User: The target is a cold shock protein from Pseudomonadota: MFFLFGANDVALGTVKWFNPTKGYGFIAPDDGGNDVFVHISAVEKAGYTSLVEGAKVSYELVMNRSGKQAAENLRLG

The starting antibody Fv, numbered sequentially along each chain, is: VH: EVQLVESGGGLVQPGGSLRLSCAASGFLSSDYDIHWVRQAPGKGLEWVASIDLLLGDTYYADSVKGRFTISADTSKNTAYLQMNSLRAEDTAVYYCARIRLYPITDPPDEYWGQGTLVTVSS VL: DIQMTQSPSSLSASVGDRVTITCRASQSIKNNLAWYQQKPGKAPKLLIYSASKLQSGVPSRFSGSRSGTDFTLTISSLQPEDFATYYCQQNLNLIHTFGEGTKVEIK

In silico complex, binder last:
């Protein structure tokens, strides 16, 4: 029996939506878990200006100072 | 320099209500969380509530859940704590804090007010 | 809820002493711990975030470390302005928790 270990490593997903004016969006994880919040600061740090709905993305789950998870270290493709 | 000023504290009887305000000297942008933390006289710090200004989500300590409501009006650069059904154990200095959460990799941008005293006594 | 057990509740020390304060979390919180300093009549001030990272403007004599669920704040050479109460705070989840505090007094 094999386990997928993606919770603290690179995870894969699809951009559900992203609003650059509001400065955030959500990624639908490939493993079927809850949608993952992504802040525009992570998008800009990866060298992008926005994310397009339906784009495939890899990311890491990171905890912010208020105890909420967010996607970081984004890579499209 | 950013300043946060709490107001609305005072003396109130048990079962009463008060609304605390936390006014920021700068703009309250959607990139910040607002937290309320209280300290009873001679006691330690107790986290009370927070609001995520970006998503609008609110969170409460069990000791205040159902009695307190945190809110914000970013057009007035002000956060609020509505306190209902007050009890003697709610007597404390109430601090508000503003915390910038993003970018996650940056050192925290965190500011606290000087507090407002709430006394719940017959 | 995650409980934070802080020790000691108070200590007496002289200027120049090395001071160590500990917090233990009731469960794993990884590095989601902050240390605050509070002087009488003042709001708390953030010293250390993410267990070991020094906040901007905080003197380098302050340091933080983690071993499993045990967290330590160290002041390498106590200064007169360091007499204060220190709190740890976990921020792993959405319900935050402070330790009980450690009062550092002049000997």
């Amino acid at each position: 029996m094999f386990f997928l270990f993606g919770a603290n490593d690179v995870a894969l997903g699809t951009v559900k939506w992203f609003n650059p004016t509001k400065g955030y969006g959500f990624i639908a994880p490939d493993d079927g878990g809850n949608d993952v919040f992504v802040h525009i600061s992570a998008v800009e740090k990866a060298g992008y200006t926005s994310l397009v709905e339906g784009a495939k993305v890899s990311y890491e789950l990171v905890m912010n100072r208020s105890g909420k998870q967010a996607a970081e270290n984004l890579r499209l493709g | 320099e950013v300043q946060l000023v709490e107001s609305g504290g005072g003396l109130v009887q048990p079962g009463g209500s008060l609304r605390l305000s936390c006014a920021a000297s700068g703009f309250l942008s959607s990139d910040y969380d607002i937290h309320w933390v209280r300290q009873a006289p001679g006691k330690g710090l107790e986290w009370v509530a927070s609001i995520d200004l970006l998503l609008g989500d609110t969170y409460y300590a069990d000791s205040v859940k159902g009695r307190f409501t945190i809110s914000a009006d970013t057009s007035k650069n002000t956060a609020y704590l509505q306190m209902n059904s007050l009890r003697a154990e709610d007597t404390a200095v109430y601090y508000c804090a503003r915390i910038r959460l993003y970018p996650i990799t940056d050192p925290p941008d965190e500011y606290w007010g000087q507090g407002t005293l709430v006394t719940v006594s017959s | 809820d995650i409980q934070m057990t802080q020790s000691p509740s108070s200590l007496s020390a002289s200027v120049g002493d090395r001071v160590t304060i500990t917090c233990r979390a009731s469960q794993s919180i990884k590095n989601n711990l902050a240390w605050y300093q509070q002087k009488p009549g003042k709001a708390p001030k953030l010293l250390i975030y993410s267990a070991s990272k020094l906040q901007s403007g905080v003197p380098s004599r302050f340091s933080g470390s983690r071993s499993g669920t045990d967290f330590t704040l160290t002041i390498s050479s106590l200064q007169p302005e360091d007499f204060a109460t220190y709190y740890c705070q976990q921020n792993l989840n959405l319900i935050h928790t402070f330790g009980e505090g450690t009062k550092v007094e002049i000997k």

All structures and binding outcomes here are computed, not measured.

Round 1 makes heavy I104M and light N32E. What is the predicted effect on binding?

Expert: Decline. In CDR-H3, methionine keeps isoleucine's packing against target V62, N64 and E72 and adds A70. Light E32 moves closer to target M63. These added contacts don't explain the loss, and the starting design stays the lead.

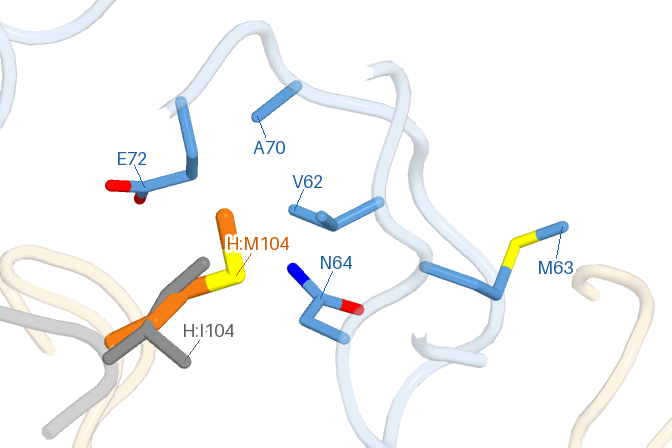
Heavy I104M near target V62, N64, A70 and E72, with the old side chain gray, the new orange and the target blue. Here and below, any dashes link polar atoms that lie close in one sampled model; a bond that most other predictions lack is treated as absent in the text.

User: Does light L94G make the modelled association less stable?

Expert: No, it becomes more stable, so this mutation is kept. Leucine in CDR-L3 lay against target K68. Glycine instead forms a backbone hydrogen bond with target S66, and light N93 gains one with G67. Removing the side chain probably lets the backbones meet.

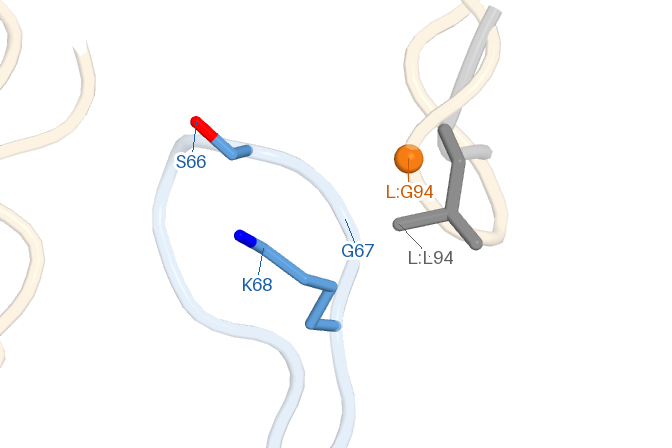
Light L94G beside target S66, G67 and K68.

User: With heavy D33E, heavy D109P and light Y49E, is binding predicted to be weaker than the current lead's?

Expert: No, stronger, and all three carry forward. Light Y49, in the framework, only grazed target R65, whereas glutamate forms a salt bridge with it. Heavy E33 preserves aspartate's bonds to target S66 and K68, and heavy 109 has no lasting contact either way. The new charge pair is a plausible cause, though it isn't isolated.

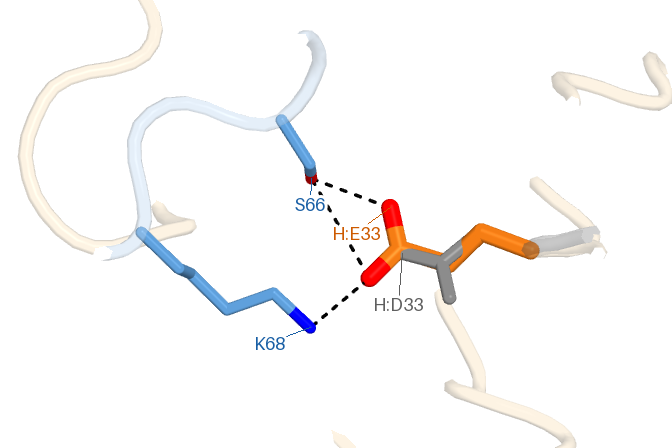
Heavy D33E with target S66 and K68.

User: Is light H96I predicted to be affinity-enhancing, affinity-reducing or neutral?

Expert: Affinity-reducing, so histidine stays. It hydrogen-bonds to target S66 from CDR-L3. Isoleucine's nonpolar side chain cannot, and it loses steady contact, which likely accounts for the drop.

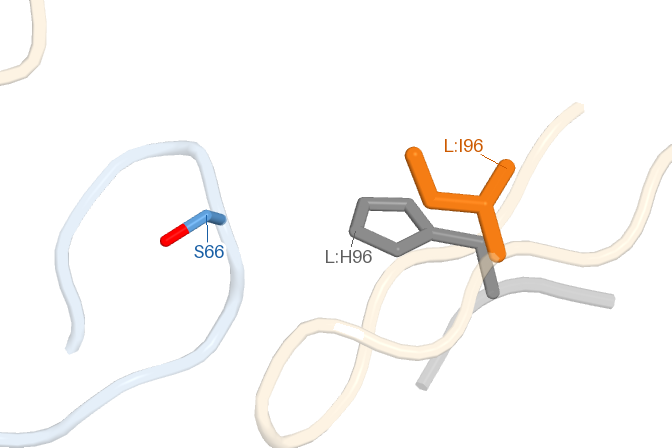
Light H96I near target S66.

User: Would light N32L compromise the modelled hold on the target?

Expert: Unlikely; it stays about the same, and the lead is unchanged. Both residues rest against target M63 from CDR-L1. Leucine also reaches G67, but heavy I104 loses target V62, so the changes may cancel.

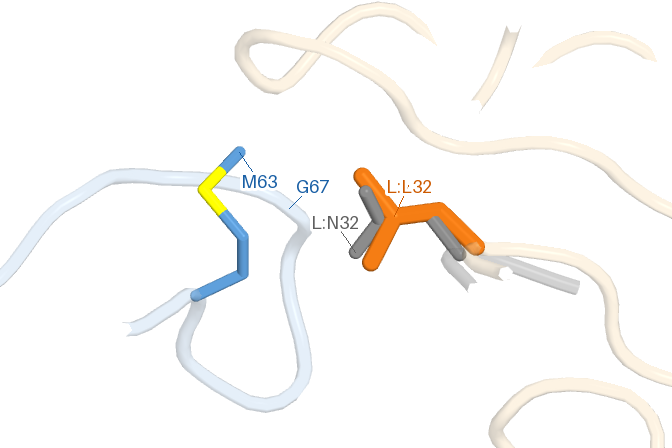
Light N32L with target M63 and G67.

User: Would the predictions prefer heavy P103L to the current lead?

Expert: No, the lead is predicted to bind far better. Either residue only brushes target S41, but elsewhere in CDR-H3, heavy Y102 loses target A70, and heavy P107 and P108 lose R65. Proline's rigid ring may hold this loop in shape.

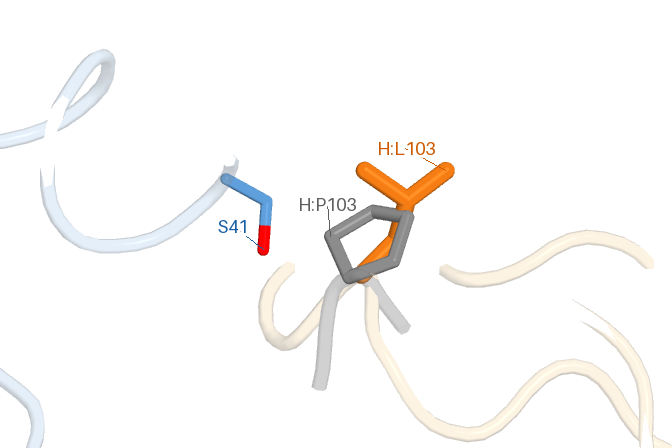
Heavy P103L near target S41.

User: What is the predicted effect of heavy I99E with light E49Y?

Expert: A decline, so neither is kept. Heavy E99 retains isoleucine's packing on target R65 and adds a salt bridge, as does heavy E110, while restoring light Y49 removes one. Heavy Y59 and Y102 also lose packing on target K68 and N64, respectively. Where the acid sits around R65 may matter.

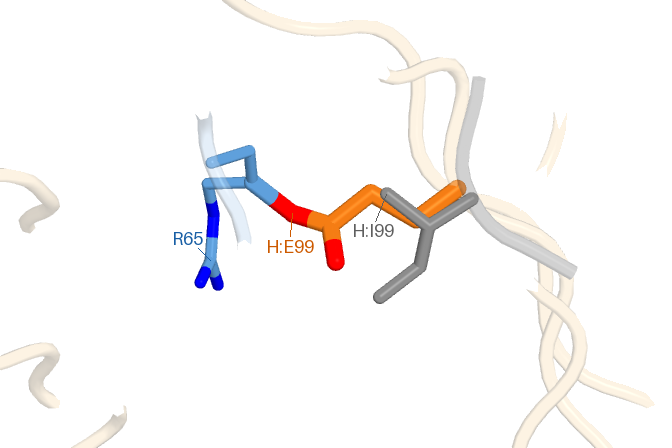
Heavy I99E beside target R65.

User: Do heavy Y102L, heavy I104R and light N31L destabilize the modelled complex?

Expert: Yes, greatly, and they are dropped. No reliable binding arrangement emerges, so the new contacts are unknown. Heavy Y102 had packed against target F37, H39, N64 and A70 and hydrogen-bonded to N64. Heavy I104 had covered target V62, N64 and E72, while light N31 had no stable contact. Either heavy mutation could plausibly be responsible.

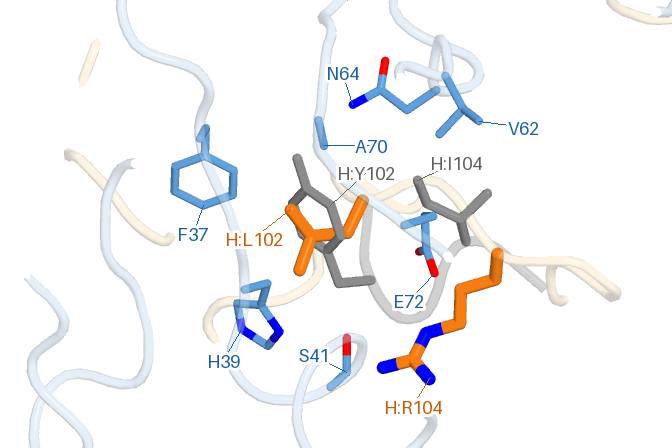
Heavy Y102L and I104R with target F37, H39, V62, N64, A70 and E72.

User: Is a variant with heavy Y32D and P108D expected to bind less well than the current lead?

Expert: No, better, and it becomes the lead. Heavy 32 has no persistent contact before or after, and heavy 108 keeps its backbone hydrogen bond to target R65. Packing on target A70 and V62 is actually lost. Negative charge near R65 might help, but the contacts don't explain the gain.

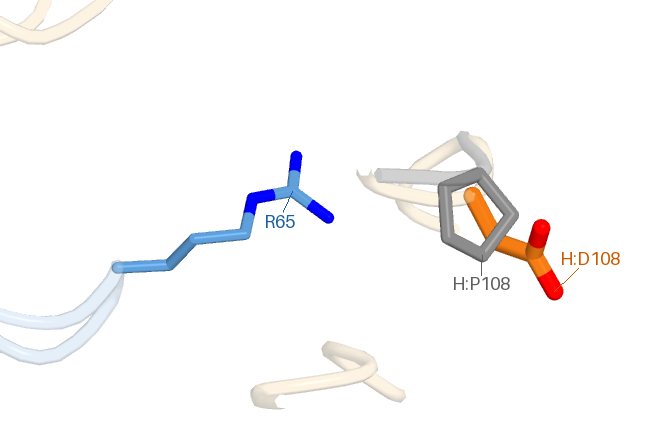
Heavy P108D beside target R65.

User: How would you classify heavy D52W, heavy P107E and light L92N for predicted affinity?

Expert: Affinity-reducing, so the lead stands. In CDR-H2, heavy W52 trades a salt bridge with target K68 for packing on F37. Heavy E107 largely loses proline's contact with target R65, and light N92 loses a faint touch on M63 and G67. Light G94's backbone bond to target S66 also disappears. Any of these losses could contribute.

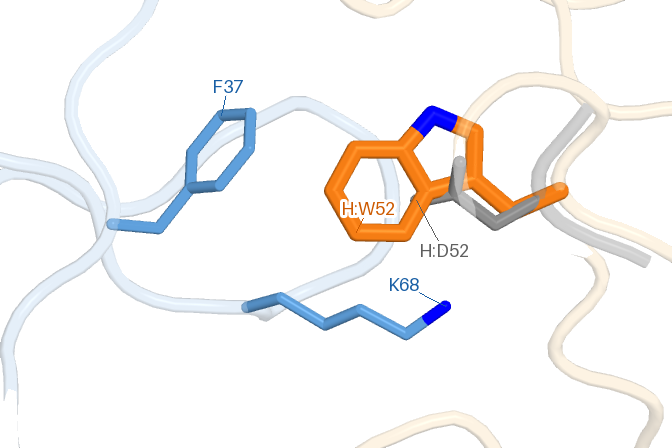
Heavy D52W with target F37 and K68.

User: Would heavy D52E, L55S and I99W loosen the predicted hold?

Expert: Yes, likely, and none is retained. Heavy E52 keeps the salt bridge to target K68, and heavy W99 extends the packing from R65 to S66, though heavy L101 and light N91 lose theirs on S66. Heavy S55 gives up leucine's contact with target Y24 and F37. Small, polar serine is a poor cover for aromatic rings, making it one suspect.

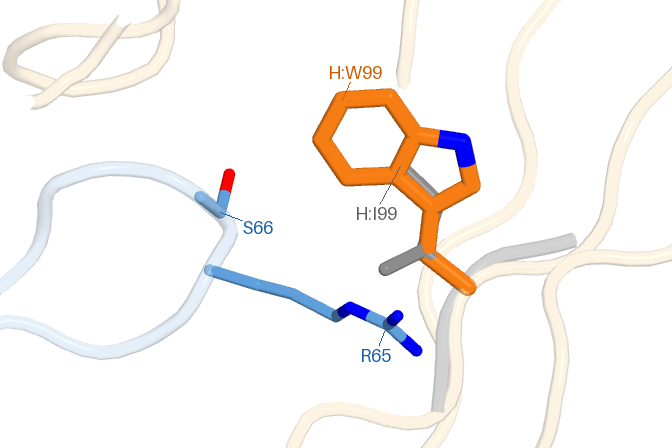
Heavy I99W with target R65 and S66.

User: Would light N32T with light L92I be preferred over the current lead?

Expert: No; predicted binding is about equal, so the lead remains. Threonine sits against target M63 as asparagine did, and isoleucine, like leucine, only skims M63 and G67. This edge appears tolerant of modest changes.

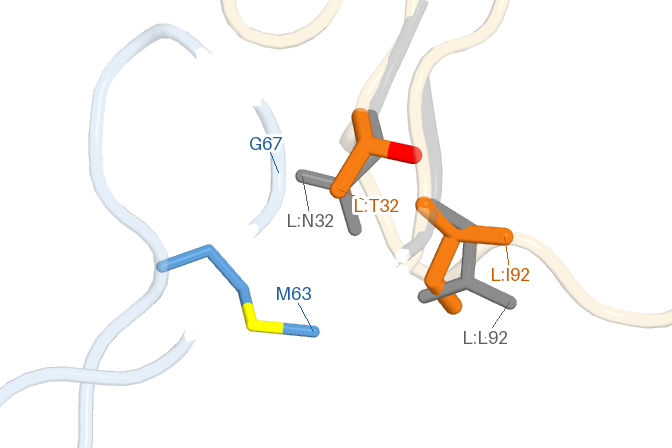
Light N32T and L92I near target M63 and G67.

User: What is the predicted consequence of heavy D31S, heavy I104T and light N93H?

Expert: A large decline, so they are discarded. Heavy S31 keeps the hydrogen bond to target H39, and light H93 keeps the backbone bond to G67. Heavy T104 replaces packing on target N64 and E72 with hydrogen bonds to R65 and E72, while heavy R100 and P107 lose R65. CDR-H3 may be rearranging unfavorably, though no single mutation can be blamed.

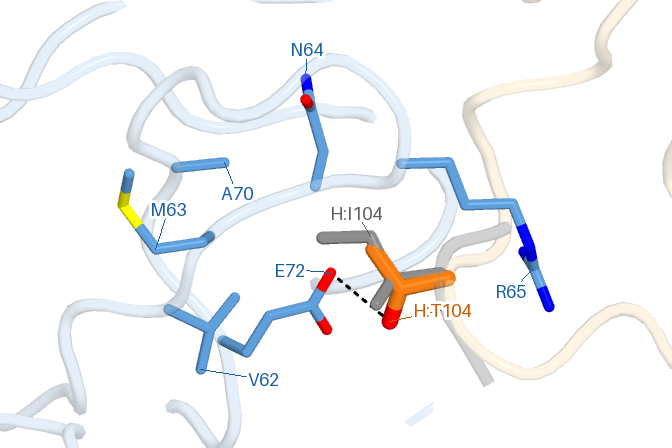
Heavy I104T with target N64, R65 and E72.

User: Do heavy D31I and Y102I make the predicted association less stable?

Expert: Yes, much less, with no trustworthy placement on the target, so the lead holds. Isoleucine can supply neither heavy D31's hydrogen bond to target H39 nor heavy Y102's aromatic ring and bond to N64. Round 8 also removed this tyrosine, which suggests it is an anchor, though it is never changed alone.

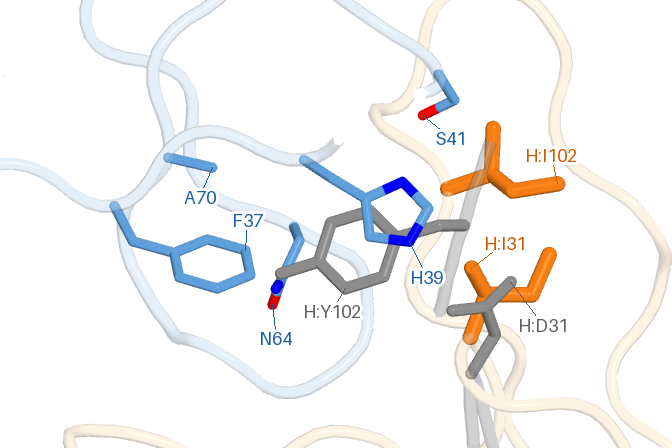
Heavy Y102I and D31I with target F37, H39 and N64.

User: Is heavy T105S predicted to bind less well than the current lead?

Expert: No, about as well, and it isn't adopted. Threonine hardly reaches target K45, while serine hydrogen-bonds to it. A bond to a flexible lysine may gain little over a bond to water.

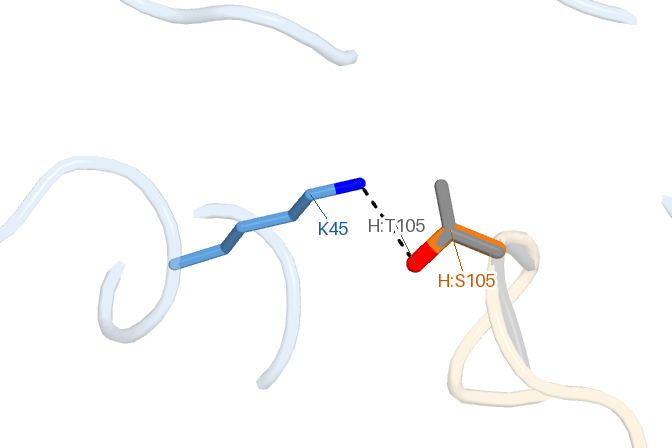
Heavy T105S beside target K45.

User: Which design is best overall, and what does this target want?

Expert: The round 9 design, predicted to bind far better than the start, with a confidently modelled interface. It carries heavy Y32D, D33E, P108D and D109P, plus light Y49E and L94G: VH: EVQLVESGGGLVQPGGSLRLSCAASGFLSSDDEIHWVRQAPGKGLEWVASIDLLLGDTYYADSVKGRFTISADTSKNTAYLQMNSLRAEDTAVYYCARIRLYPITDPDPEYWGQGTLVTVSS VL: DIQMTQSPSSLSASVGDRVTITCRASQSIKNNLAWYQQKPGKAPKLLIESASKLQSGVPSRFSGSRSGTDFTLTISSLQPEDFATYYCQQNLNGIHTFGEGTKVEIK

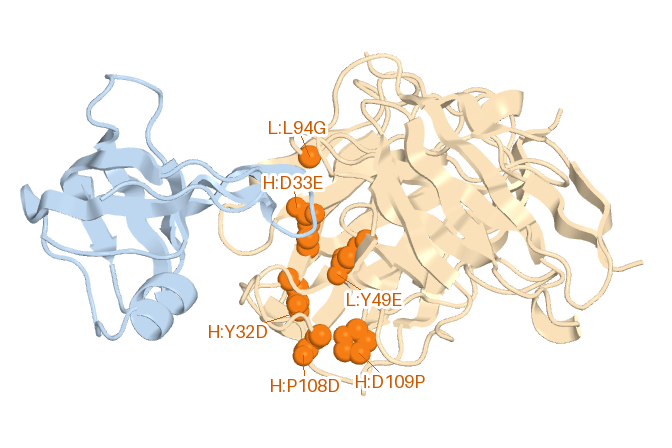
The final complex, with the target pale blue, the binder pale orange and side chains that differ from the start as orange spheres.

The predictions favor a close, polar fit around the target's R65–S66–G67 loop and neighboring K68. That means acids at light 49 for R65 and at heavy 33 and 52 for K68, histidine at light 96 for S66, and glycine at light 94 for backbone pairing. They also favor leucines at heavy 54 and 55 over target Y24 and F37, tyrosine at heavy 102 against F37, H39 and N64, and isoleucine at heavy 104.

The clearest things to avoid are leucine at heavy 103, isoleucine at light 96 and a return to leucine at light 94. Replacing heavy Y102 or I104 looks risky, though that evidence comes from combined mutations. Extra contacts at target M63 or K45 bring no predicted gain.